# Reading a minibinder's interface with a Rieske domain protein

The starting design is an 85-residue minibinder set against a Rieske domain-containing protein from Alphaproteobacteria. All structures and binding outcomes here are computed predictions; nothing has been measured experimentally.

Target sequence: MIADNDIALWRGEDGQIRAWENRCPHRGMRLSYGIVRGNTLTCLYHGWSYDGAGACAGIPAHPDLTPPKTIRAKAYRAADSGGFIWVANPGETTAAPSIDGDWVPNRSVHIDQAPASLNELADGMGAGLMSKITDHAAIVRVPGVEGEILLAFLDMKEHGAMIHTSVPASASEDAAIAVSKLSTRLRQVFKASSAA

Starting binder: QWHPYMLRFFEVSDAGVDMTAAPDGTIYVNLEKDDGSIVAFIIRQNEDGELVIALDSDDPDDRELAERFVEEYRDEFQRYFDEQQ

Structure prediction before any mutation:
Amino acid sequence: MIADNDIALWRGEDGQIRAWENRCPHRGMRLSYGIVRGNTLTCLYHGWSYDGAGACAGIPAHPDLTPPKTIRAKAYRAADSGGFIWVANPGETTAAPSIDGDWVPNRSVHIDQAPASLNELADGMGAGLMSKITDHAAIVRVPGVEGEILLAFLDMKEHGAMIHTSVPASASEDAAIAVSKLSTRLRQVFKASSAA
Amino acid sequence: QWHPYMLRFFEVSDAGVDMTAAPDGTIYVNLEKDDGSIVAFIIRQNEDGELVIALDSDDPDDRELAERFVEEYRDEFQRYFDEQQ
């Protein structure tokens, strides 16, 4: 499943987000180490290149060869919303979450212990849930912090979680700093023991 | 099912320093003090190309800590902002 797989996440000059299995089809090198130029990602190991759809576009050792169409990076559906990138499980047919408002990304931090739920994460932040988006994302408010916060997490099981925050595009500098501080405090909260 | 990610930022997390870069080039810095409290600030570049700090605290000791942190890594921060142009 995607939650157990490493993802190469990148954006080309066309503005399109791509989420690929983080493994080059040639020899399995991590594609996240590659070089993005225009709408092409080039693997560092042997220089094999892949176009925006994931198809192999070039093989440097055989420059006059048209690469077989079967050589391609494994792509997942991906979409921008709320300043986050949403990546679908294989076979998912529903649309990505659509989050109302104009949001800009603030921070993304790793915590050692995955929260058991969105409610537990919000409690650890001292936040009140205003609107639930998914089981892993909500709009929240924190007493003393101006404005709404878009909060999400990626559950990584035994590897903890990634916590993502976005703020409204209209947020003041002071609000953005305050939200940044809350993310660092979450690292403290979920470091020492279970979040009960 | 859909899973949330964020496109990779510049990130440092080590020994009481927690720092990331926002898409607009602003650097968020969070310094953990020995008592567990956090000094939170941003670094940005003014019109003259100088590094400036906006801090969430009125405490002069917190400002001094933030300023010493930026001065210690001034060349690295200056290079970062120069490359954003």
């Amino acid at each position: 499943m995607i939650a157990d797989n490493d993802i190469a996440l990148w954006r080309g000059e066309d503005g399109q987000i791509r989420a690929w299995e983080n493994r080059c089809p040639h020899r399995g090198m991590r594609l996240s180490y590659g070089i993005v130029r225009g709408n092409t990602l080039t693997c560092l190991y042997h220089g094999w290149s892949y176009d925006g759809a994931g198809a192999c576009a070039g093989i440097p050792a055989h420059p006059d060869l048209t690469p077989p169409k079967t050589i391609r990076a494994k792509a997942y559906r991906a979409a921008d919303s709320g300043g986050f990138i949403w990546v679908a499980n294989p076979g998912e047919t529903t649309a990505a979450p659509s989050i109302d408002g104009d949001w800009v990304p603030n921070r993304s931090v790793h915590i050692d212990q995955a929260p058991a739920s969105l409610n537990e994460l919000a409690d650890g932040m001292g936040a009140g849930l205003m609107s639930k988006i998914t089981d892993h994302a909500a709009i929240v408010r924190v007493p003393g912090v101006e404005g709404e916060i878009l909060l999400a997490f990626l559950d990584m099981k035994e590897h903890g979680a990634m916590i993502h925050t976005s703020v409204p595009a209209s947020a003041s500098e002071d609000a953005a700093i305050a939200v940044s501080k809350l993310s660092t405090r979450l690292r403290q909260v979920f470091k020492a023991s279970s979040a009960a | 099912q859909w899973h949330p990610y964020m496109l990779r930022f510049f990130e440092v997390s080590d020994a009481g320093v927690d720092m990331t870069a926002a898409p607009d080039g602003t650097i968020y810095v969070n310094l953990e003090k020995d008592d567990g409290s956090i000094v939170a600030f941003i670094i940005r570049q003014n019109e003259d190309g100088e590094l400036v700090i906006a801090l969430d605290s009125d405490d002069p000791d917190d400002r001094e800590l933030a300023e010493r942190f930026v001065e210690e890594y001034r060349d690295e921060f200056q290079r970062y902002f120069d490359e954003q142009q």

The binder's first strand pairs with the target's backbone at I85 and V87, while binder W2 nestles among target R77, W86 and P97. Later binder strands lie across the target helix running from E173 to Q188 and reach target R107. Each step makes one or more swaps in the reference, the best binder so far.

## 1. M6→F and L7→A

Binder M6 rests against target F84, P105 and H164, and binder L7 against target L9. What follows from M6→F with L7→A?

The prediction comes out about level, so the reference stays. F6 keeps methionine's neighbours and adds target N106, while A7 touches target I85. Position 6 apparently has room for another hydrophobic shape.

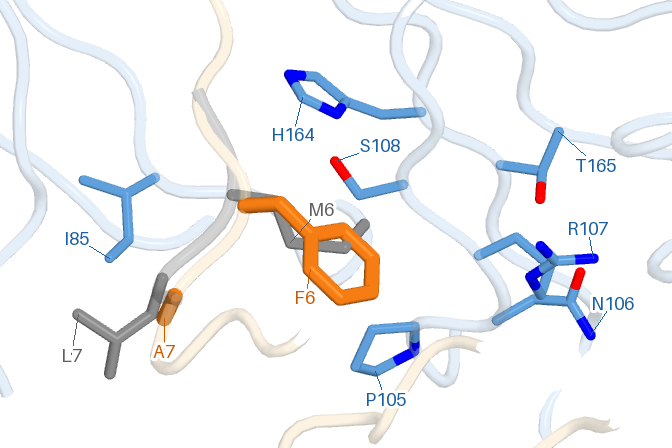
M6→F and L7→A, with old side chains gray, new ones orange, and target residues including I85, P105 and H164 blue. Only one of the repeated predictions is pictured each time, with dashes for its possible hydrogen bonds; the description keeps to bonds found in a majority of the models.

## 2. H3→Y and E32→S

Binder H3 touches target I2 and L154 and hydrogen-bonds to target N89; binder E32 bonds to target Q188. How do H3→Y and E32→S fare?

They come out far behind in the prediction, with no dependable placement of the binder. A bulkier ring or serine's shorter reach could be responsible.

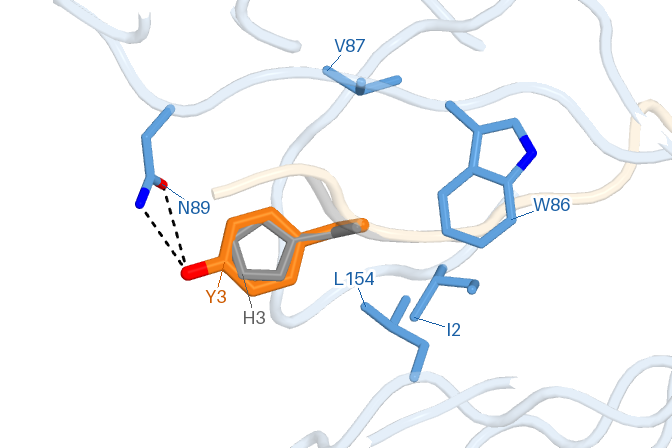
H3→Y beside target V87, N89 and L154.

## 3. H3→Q and Y28→H

Binder H3 also pairs with target V87, while binder Y28 lies against target R107, A176 and S180. What do H3→Q and Y28→H do?

The prediction puts this pair far behind and leaves its position uncertain. Both swaps may sacrifice ring packing, but their effects cannot be separated.

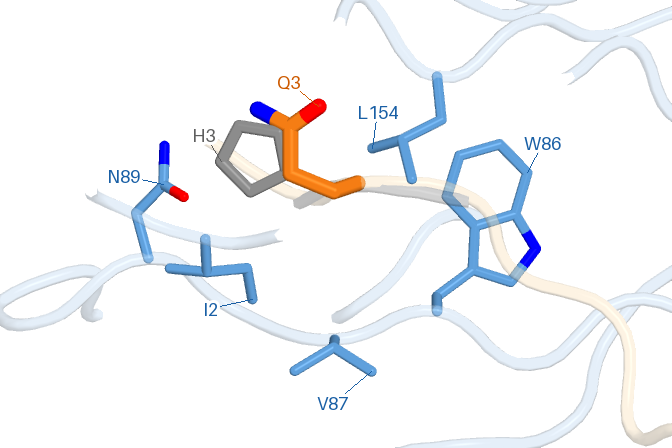
H3→Q near target I2, V87 and N89.

## 4. R44→H

Binder R44 forms a salt bridge with target E173. Where does R44→H leave the design?

It comes out far behind, without a reliable predicted arrangement. Histidine is shorter and mostly neutral, but whether the lost bridge or something particular to histidine matters is unclear.

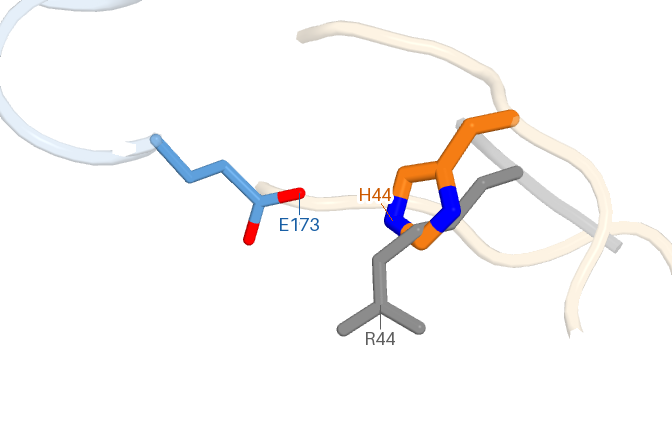
R44→H beside target E173.

## 5. M6→E and F41→M

Binder M6 sits by target F84 and P105, and binder F41 grazes target I177. What comes of M6→E with F41→M?

This variant falls far behind in the prediction, and its contacts cannot be trusted. Charge in a partly hydrophobic site may be costly, or replacing F41 may disturb the binder's fold.

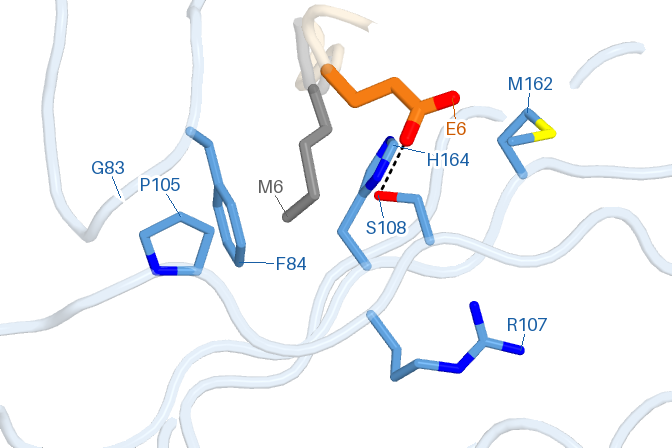
M6→E among target F84, P105 and H164.

## 6. S13→Q and A40→D

Binder S13 hydrogen-bonds to target R187, and binder A40 sits against target K181. How do S13→Q and A40→D compare?

They land far behind, with no settled docking predicted. Either larger side chain might crowd the target helix.

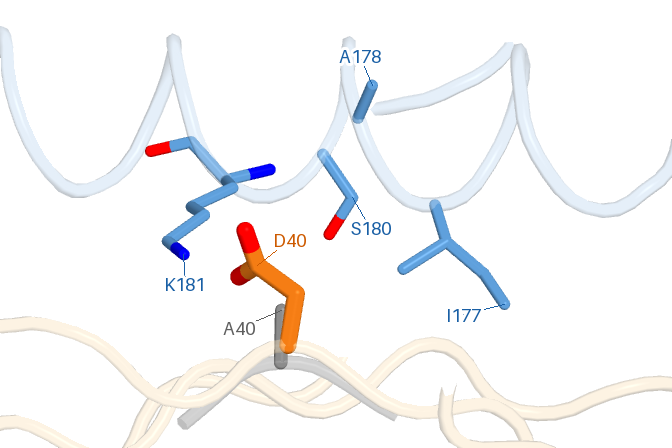
A40→D near target I177 and K181, with the variant laid onto the reference's pose.

## 7. A40→P and D56→E

Binder A40 touches target K181; binder D56 forms a salt bridge with that lysine and meets target I177. What about A40→P with D56→E?

The pair comes out far behind in the prediction, which cannot place it reliably. Proline lacks the backbone hydrogen used in strand pairing, making it a suspect, though the longer acid may contribute.

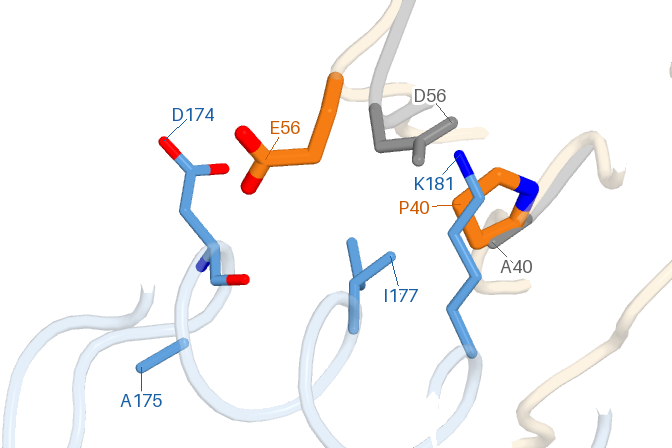
A40→P and D56→E near target I177 and K181, overlaid on the reference's pose.

## 8. Q45→R

Binder Q45 lies in a strand, with no consistent target contact. What does Q45→R bring?

It comes out ahead in the prediction and becomes the reference. R45 has no steady target partner either, and binder W2 loses touch with target A78, so the contacts do not explain the gain.

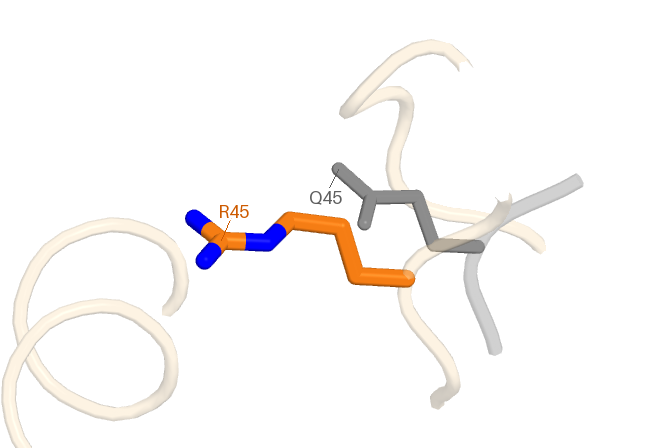
Q45→R, with no target residue near enough to draw.

## 9. R8→Q and R44→Y

Binder R8 hydrogen-bonds to the backbone of target S108, and binder R44 pairs with target E173. How do R8→Q and R44→Y fare together?

The prediction puts them ahead, and both are carried forward. Q8 retains the backbone bond, while Y44 only brushes target E173, so that salt bridge is dispensable here. Removing positive charge near target R107 may help, but neither swap can be credited alone.

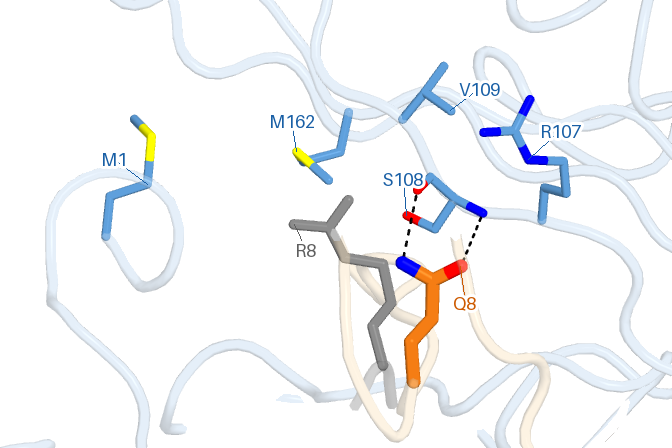
R8→Q beside target R107, S108 and V109.

## 10. Q8→E

Binder Q8 touches target S108 and bonds to its backbone. What happens with Q8→E?

The design drops far behind in the prediction. E8 has no consistent target contact, and binder A54 parts from target E173. Unlike glutamine and arginine, charged glutamate cannot donate a side-chain hydrogen bond, which probably explains the loss.

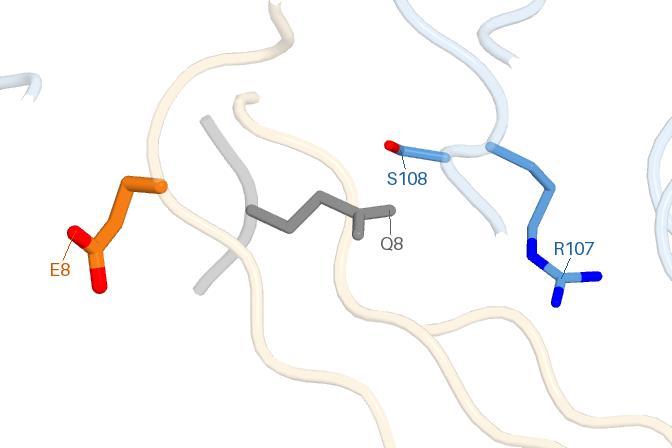
Q8→E near target R107 and S108.

## 11. N30→S

Binder N30 hydrogen-bonds to target S180 and rests on target T184. How does N30→S turn out?

It comes out far behind, and the predicted placement is unreliable. Serine may be too short to reproduce the amide's contacts with the helix.

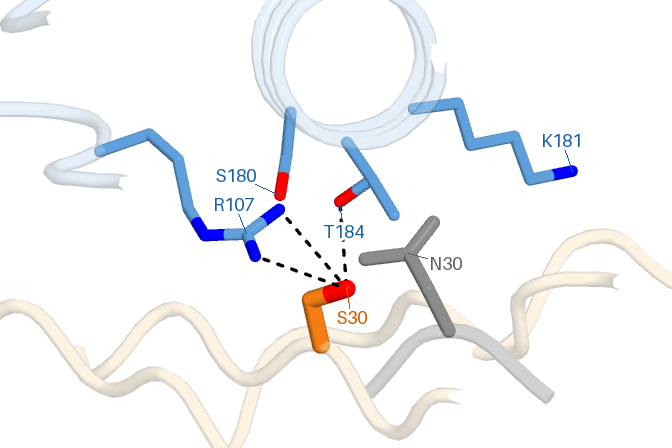
N30→S by target S180, K181 and T184.

## 12. W2→K

Binder W2 fits among target R77, W86, A88 and P97 and hydrogen-bonds to target T94 and A95. What does W2→K do?

The prediction leaves it far behind, without a trustworthy arrangement. A flexible, charged lysine probably cannot fill the space of tryptophan's broad ring.

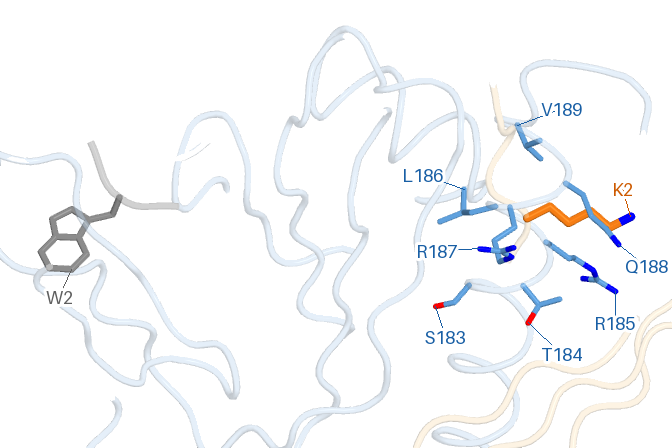
W2→K with the variant laid onto the reference's pose, showing target S183 through V189.

## 13. L7→D and A54→R

Binder L7 touches target L9, I17 and I85, and binder A54 meets target E173. What follows from L7→D with A54→R?

This pair comes out ahead in the prediction and joins the reference. D7 forms a salt bridge with target R11 and still touches target I85. R54 bridges to target E173 and D174 and lies along target I177. Both swaps supply complementary charge, a plausible benefit, though their shares are unknown.

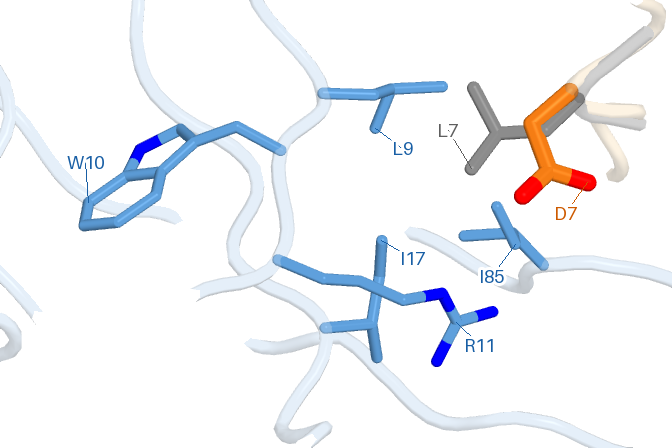
L7→D among target L9, R11 and I85.

## 14. Y28→D

Binder Y28 now hydrogen-bonds to target N106 while covering target R107, A176 and S180. Where does Y28→D lead?

It ends far behind in the prediction. D28 forms salt bridges with target R107 and R187, but the binder shifts: its Q8 and E11 lose their bonds to target S108 and H110, and its E32 approaches the like-charged target D6. The new bridges seemingly cannot repay the lost ring and displaced contacts.

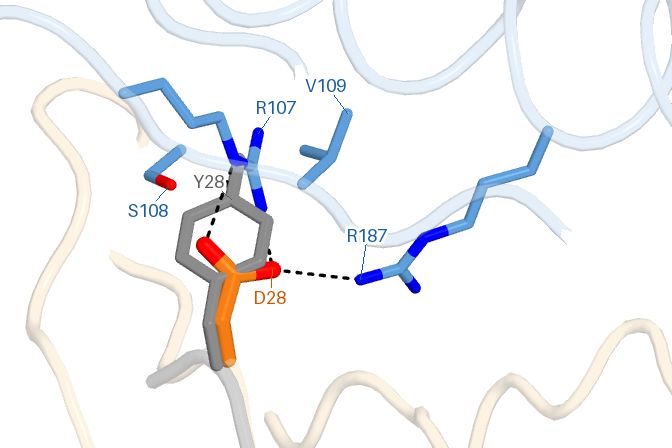
Y28→D near target R107 and R187, with the old binder laid onto the new pose.

## 15. Q1→S and F41→Y

Binder Q1 bonds through its backbone to target N89 and E92, and binder F41 skims target I177. How do Q1→S and F41→Y compare?

In the prediction they come out far behind. S1 keeps those bonds and adds another to target N89, while Y41 remains at the interface's fringe. These contacts leave the result unexplained.

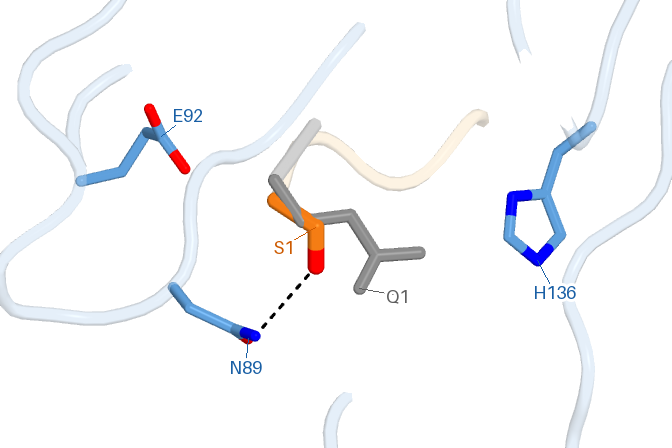
Q1→S beside target N89, E92 and H136.

## 16. D7→H

Binder D7 pairs with target R11 and touches target I85. What results from D7→H?

It comes out behind in the prediction. H7 lies against target M1 and I2 instead, and binder N30 loses its bond to target S180. This suggests that the aspartate's salt bridge is useful.

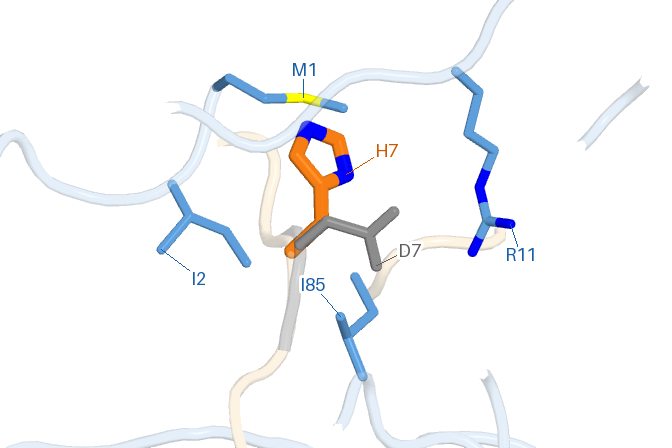
D7→H with target M1, I2, R11 and I85.

## 17. Q8→E and Y28→E

Binder Q8 bonds to target S108, and binder Y28 spans target N106, R107, A176 and S180. What do Q8→E and Y28→E do together?

The prediction places them far behind and offers no dependable docking. Losing both a hydrogen-bond donor and a ring is a likely cause, although Q8→E was already costly alone.

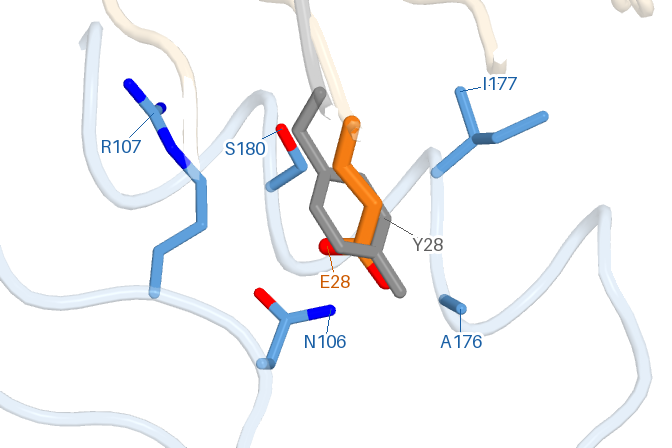
Y28→E near target N106, R107 and S180, overlaid on the reference's pose.

## 18. N30→D

Binder N30 meets the target helix at S180 and T184. How does N30→D fare?

It comes out far behind in the prediction. D30 gains a salt bridge with target R107 and a bond to target T184, but gives up target S180. Binder Q8, E11 and S13 also lose hydrogen bonds, suggesting that the added charge rearranges the surrounding polar network.

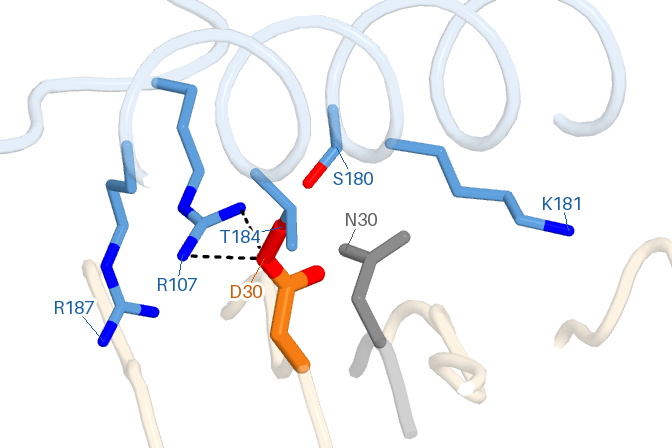
N30→D among target R107, S180 and T184.

## The final design and what the target wants

The best design is the reference from step 13, carrying L7→D, R8→Q, R44→Y, Q45→R and A54→R. It comes out far ahead of the start in the prediction, with a confidently modelled interface.

Final binder: QWHPYMDQFFEVSDAGVDMTAAPDGTIYVNLEKDDGSIVAFIIYRNEDGELVIRLDSDDPDDRELAERFVEEYRDEFQRYFDEQQ

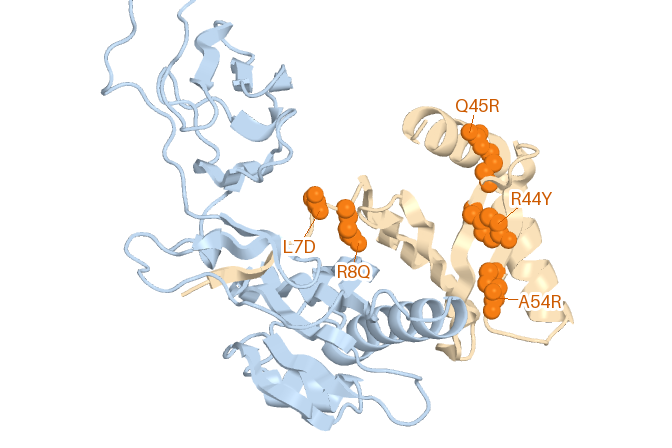
The final complex, with the target pale blue, the binder pale orange and side chains that differ from the start as orange spheres.

Along the binder's first strand and loop, the predictions favor tryptophan at 2, backbone pairing through H3 and Y5, a hydrophobic residue at 6 and a hydrogen-bond donor at 8. Facing the target helix, they favor tyrosine at binder position 28, asparagine at 30 and probably a small residue at 40. Charge appears useful where binder D7 meets target R11 and binder R54 meets target E173 and D174; binder R45 is favored for no evident reason.

The predictions argue against acids at binder positions 8, 28 and 30, lysine at 2, serine at 30 and histidine at 7 or 44. They favor new salt bridges only where the neighbouring hydrogen bonds survive.